Editing a minibinder against shikimate kinase

The starting design is a helical minibinder of 91 residues that rests mainly by its first helix against shikimate kinase from a marine sediment metagenome. All structures and binding effects here are computed estimates that experiments would have to confirm.

Target sequence: MVISAFCGTGKSYLCEQSFDLKYIEFECWKYDQSEFPSNYVTDVLSRIGEVDIIFVSTNPMSLNLLIKSGVKVILIYPELQLKDEYLSRYINRCSSYDFIKTLSTYWEIWIRESMANKSCQHVVLTQGQYISDVLSQFIKESK

Starting design: SNEKEARRLRTMYRRILVHATVAIDRFELLIKMGREGKAPKEDIARWKELLKKAEEIIEKAAKDDGSKYAKLNEEAKALDKKSGDYLKALQ

On the binder's first helix, Arg14 lies against target Leu45, Ser69 and Val71, and Leu17 meets target Ser69. Val18 nestles among target Ser38, Val41, Thr42 and Leu65, while Thr21 and Val22 also touch that leucine. From the third helix, Asp80 hydrogen-bonds to target Ser38. Each round edits the incumbent, the best design so far. Residues belong to the binder unless marked as the target's.

Problem 1. Does R26V bring about stronger predicted binding than that of the starting design?

Solution. No, predicted binding weakens sharply. Arg26, on the first helix, only grazes target Phe36, yet the valine variant cannot be placed reliably. So faint a contact does not explain the loss.

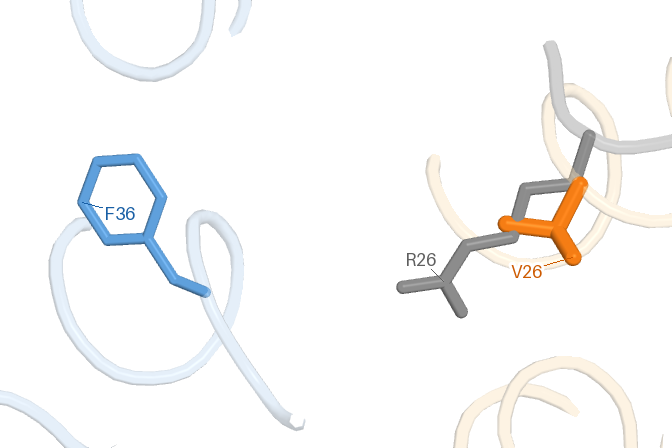
R26V beside target Phe36, with the old side chain gray, the new one orange and the target's residues blue. Here and below, any dashes link polar atoms that lie close in one sampled model; the text goes by what most predictions agree on, which may be fewer bonds.

Problem 2. True or false: L17K strengthens predicted binding.

Solution. True, modelled binding improves. Lysine keeps leucine's contact with target Ser69 and adds a hydrogen bond to its backbone. A long chain with a polar tip probably serves both roles. This variant becomes the incumbent.

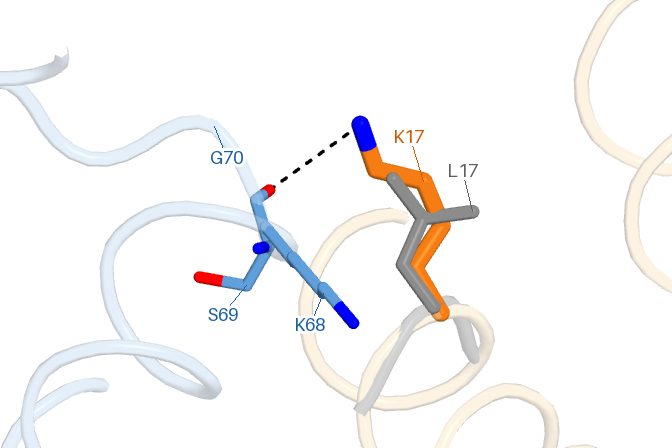
L17K with target Lys68, Ser69 and Gly70.

Problem 3. Is the binder expected to bind better with V18S?

Solution. No, far worse. Val18 sits against target Ser38, Val41 and Leu65, and serine leaves no dependable bound arrangement. It is probably too small and polar to cover this partly hydrophobic patch.

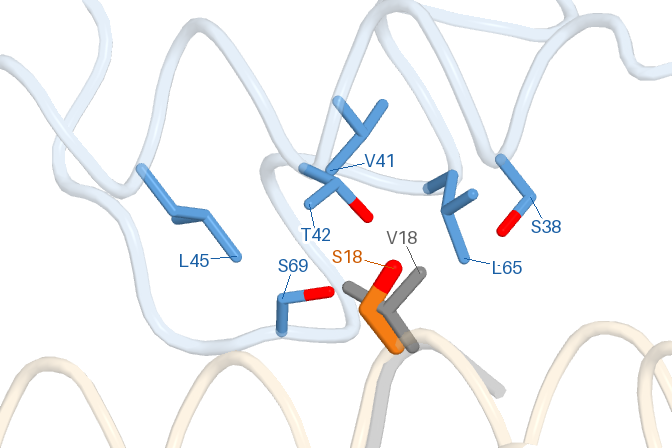
V18S among target Ser38, Val41, Thr42 and Leu65.

Problem 4. Does V18Y bring about stronger computed binding than the incumbent's?

Solution. No, computed binding weakens greatly. Valine's fit against target Ser38, Val41 and Leu65 gives way to an uncertain placement. Tyrosine may be too bulky, which, together with the serine result, suggests a site for a compact nonpolar side chain.

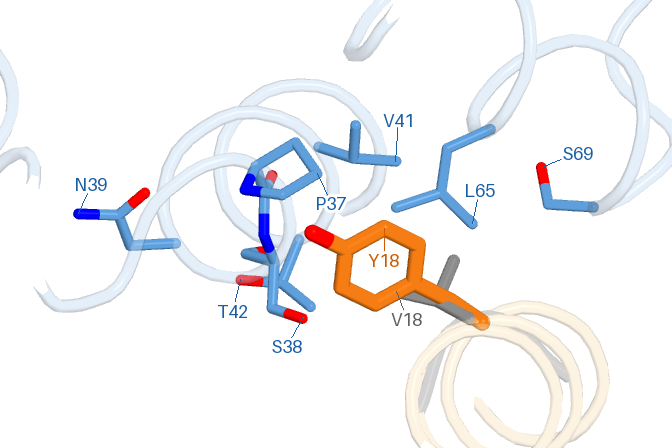
V18Y laid onto the earlier design's pose, near target Ser38, Val41, Thr42 and Leu65.

Problem 5. True or false: H19N with T21Y strengthens modelled binding.

Solution. False; predicted binding gets weaker. On the first helix, His19 brushes target Ser38 and Thr42, whereas Asn19 brushes only the serine. Tyr21 leans on target Lys68 in place of threonine's partner, target Leu65. Leaving that leucine may be costly, but the edits' effects cannot be separated.

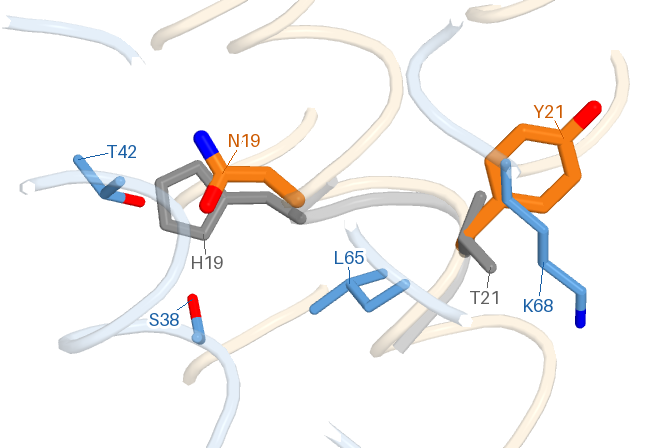
H19N and T21Y with target Ser38, Thr42, Leu65 and Lys68.

Problem 6. Is the binder predicted to bind better with D80N?

Solution. No, much worse. Asp80 hydrogen-bonds to target Ser38, and with asparagine the binder finds no clear seat. Since the two side chains are similar in size, the charged carboxylate may be the better partner for that serine.

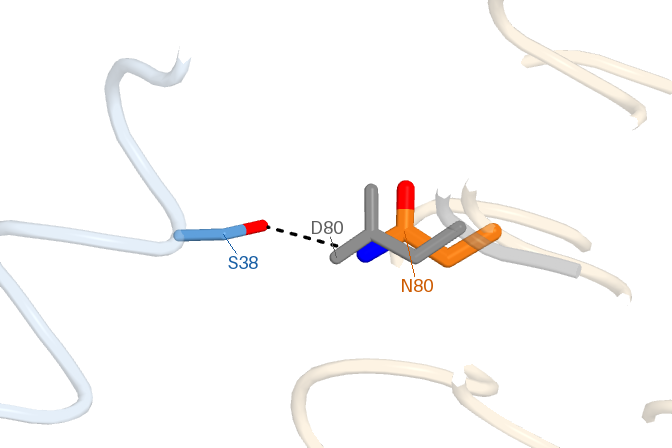
D80N beside target Ser38.

Problem 7. Does V22A bring about stronger predicted binding than the incumbent's?

Solution. No, predicted binding weakens. Valine rests on target Leu65, while alanine only skims it and target Ser38. The shorter side chain probably buries less hydrophobic surface.

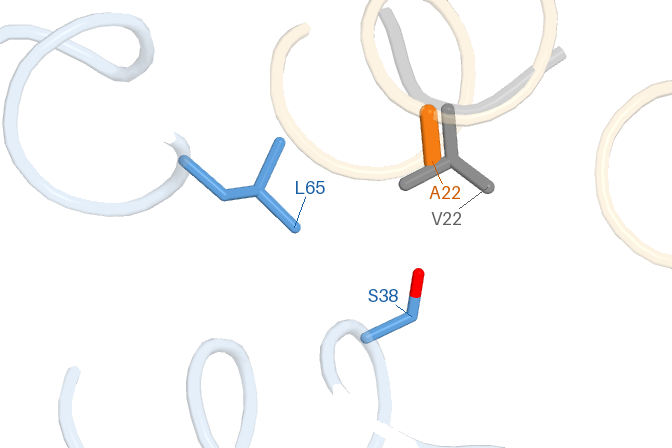
V22A with target Ser38 and Leu65.

Problem 8. True or false: R14L strengthens computed binding.

Solution. False; computed binding gets far weaker. Arg14 stretches across target Leu45, Ser69 and Val71, whereas the leucine variant has no trustworthy placement. Although those partners are mostly nonpolar, leucine may lack the necessary reach or polar end.

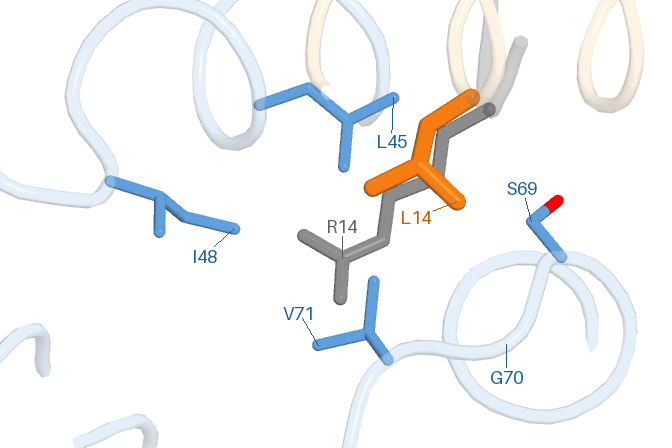
R14L near target Leu45, Ser69 and Val71.

Problem 9. Is the binder expected to bind better with K17N and R26Q?

Solution. No, far worse. The incumbent has Lys17 bonded to the backbone of target Ser69 and Arg26 grazing target Phe36; the variant yields no convincing complex. Asparagine may be too short for that bond, but replacing Arg26 alone also hurts in the first round, so either edit could be responsible.

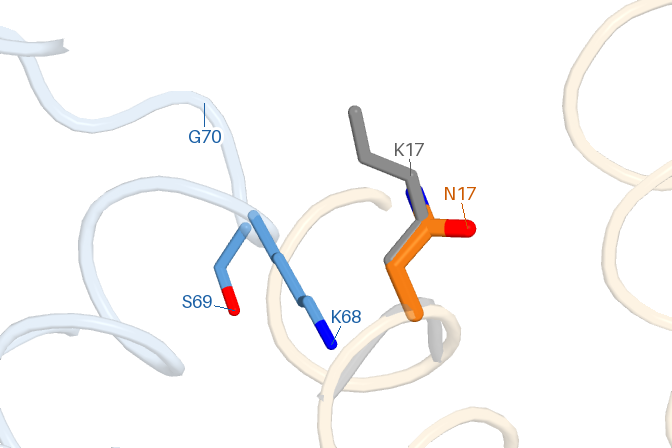
K17N with target Lys68, Ser69 and Gly70.

Problem 10. Does D80Y with K88R bring about stronger modelled binding than the incumbent's?

Solution. No, modelled binding drops steeply. Beforehand, Asp80 bonds to target Ser38, and Lys88, also on the third helix, lightly touches target Ser34. Afterward, the binder's position is uncertain. Losing the carboxylate is a plausible cause, as with D80N, though K88R may contribute.

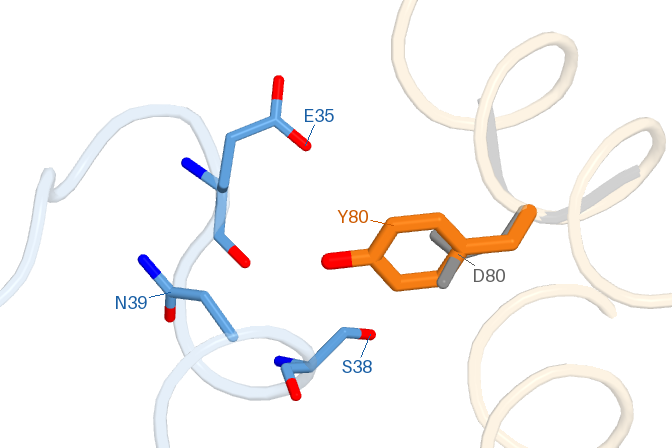
D80Y laid onto the earlier design's pose, near target Glu35, Ser38 and Asn39.

Problem 11. True or false: H19Q with K88Q strengthens predicted binding.

Solution. False; predicted binding gets much weaker. His19 has only glancing contact with target Ser38 and Thr42, as does Lys88 with target Ser34, yet no reliable complex emerges with the glutamines. The contacts neither explain this nor single out an edit.

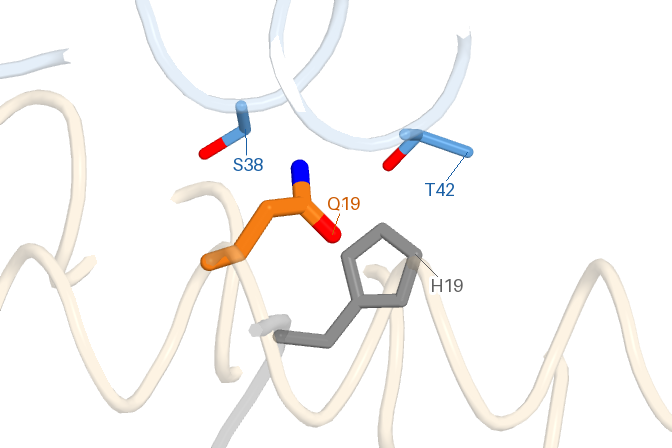
H19Q beside target Ser38 and Thr42.

Problem 12. Is the binder predicted to bind better with R15I?

Solution. Yes, far better. Arg15, on the first helix, hardly meets target Thr42 and Leu45, whereas isoleucine settles against both. Its branched hydrocarbon probably suits the leucine and the threonine's methyl group better than a charged side chain does. R15I joins L17K in the incumbent.

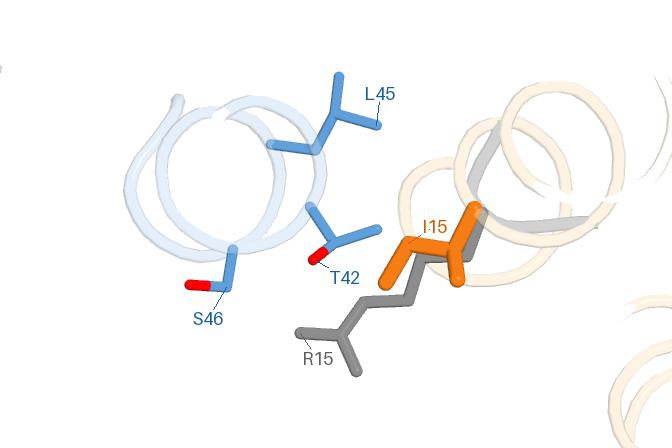
R15I with target Thr42, Leu45 and Ser46.

Problem 13. Does T21D bring about stronger computed binding than the incumbent's?

Solution. No, computed binding weakens severely. Thr21 lies against target Leu65, and the aspartate variant has no well-defined position. Pressing a charge against leucine would cost it water contacts with little in return, a likely reason.

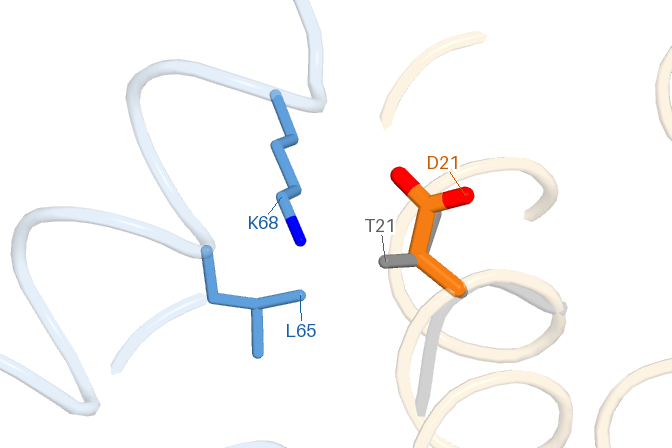
T21D laid onto the earlier design's pose, near target Leu65 and Lys68.

Problem 14. True or false: V22M strengthens modelled binding.

Solution. False; modelled binding is essentially unchanged. Methionine keeps the contact with target Leu65 and reaches target Pro37, while Val18 picks up target Ser38. The cost of ordering a flexible side chain may offset these gains. The incumbent keeps Val22.

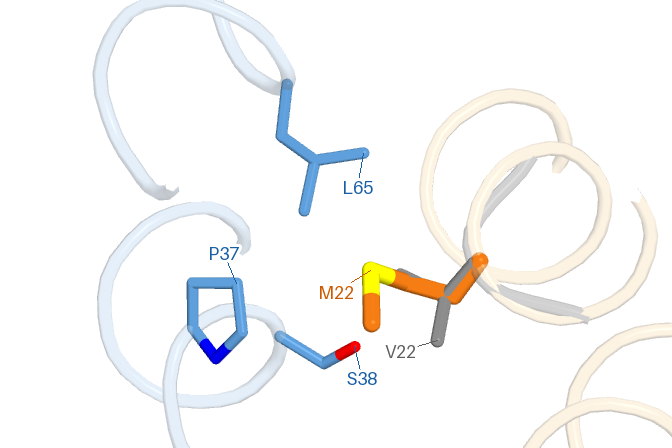
V22M with target Pro37, Ser38 and Leu65.

Problem 15. Is the binder expected to bind better with D80E and G84K?

Solution. Yes, better. Glu80 preserves the carboxylate and the hydrogen bond to target Ser38. Further along the third helix, Gly84 has no lasting contact, whereas Lys84 hydrogen-bonds to the backbone of target Ser34 and forms a salt bridge with target Glu35. Val18 also gains contact with target Ser38. The lysine's links to this loop plausibly help, but neither edit is tested alone. Both enter the incumbent.

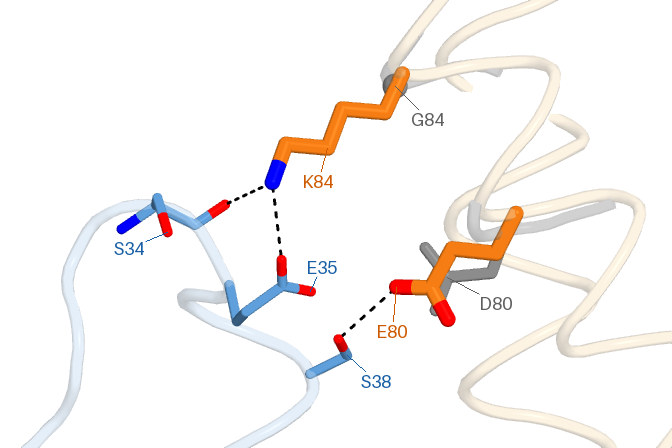
D80E and G84K with target Ser34, Glu35 and Ser38.

Problem 16. Does K17S bring about stronger predicted binding than the incumbent's?

Solution. No, predicted binding weakens. Lys17 lies against target Ser69 and bonds to its backbone, while Ser17 keeps no consistent contact, probably because it is too short.

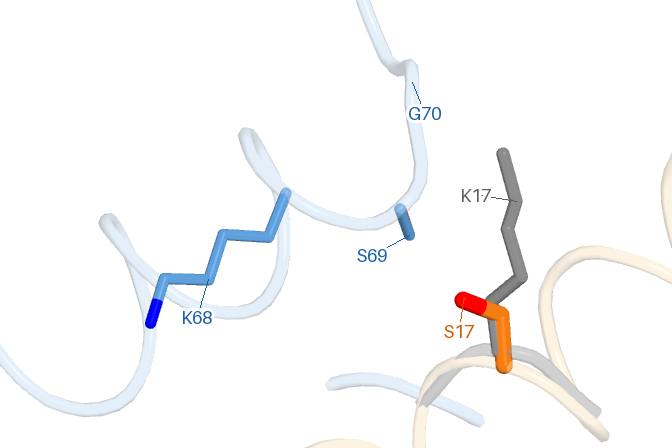
K17S with target Lys68, Ser69 and Gly70.

The best design overall carries L17K, R15I, D80E and G84K, and is predicted to bind far better than the starting design.

Final design: SNEKEARRLRTMYRIIKVHATVAIDRFELLIKMGREGKAPKEDIARWKELLKKAEEIIEKAAKDDGSKYAKLNEEAKALEKKSKDYLKALQ

Its interface is modelled with confidence and also involves unedited Arg7, which touches target Gly49 and hydrogen-bonds to its backbone, and Asp25, which forms a salt bridge with target Lys68.

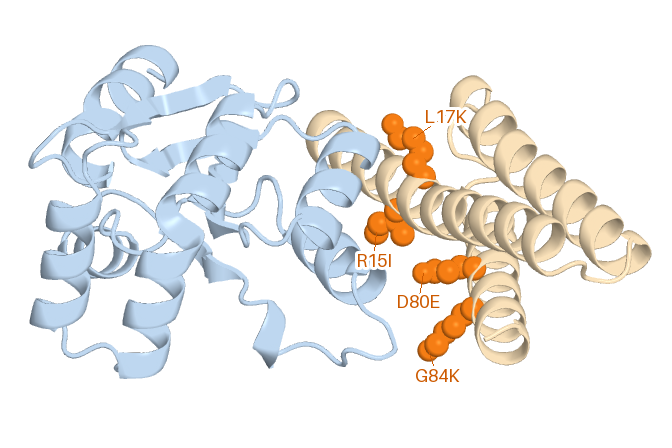
The whole final complex, with the target pale blue, the binder pale orange and side chains that differ from the start as orange spheres.

The predictions favor a binder that covers the target's helical patch of Val41, Thr42, Leu45 and Leu65 with modest, uncharged side chains: isoleucine at 15, valine at 18, threonine at 21, and valine or methionine at 22. Around that center they favor charged side chains, with Arg14 spanning target Leu45 and Val71, Lys17 reaching the backbone of target Ser69, and a carboxylate at 80 meeting target Ser38, best as Glu80 paired with Lys84 beside target Glu35.

They disfavor a small polar or bulky aromatic residue at 18, aspartate at 21, shortened side chains at 14, 17 or 22, and loss of the charge at 80. They also favor leaving Arg26 and the His19 and Lys88 pair in place, even though their contacts look marginal.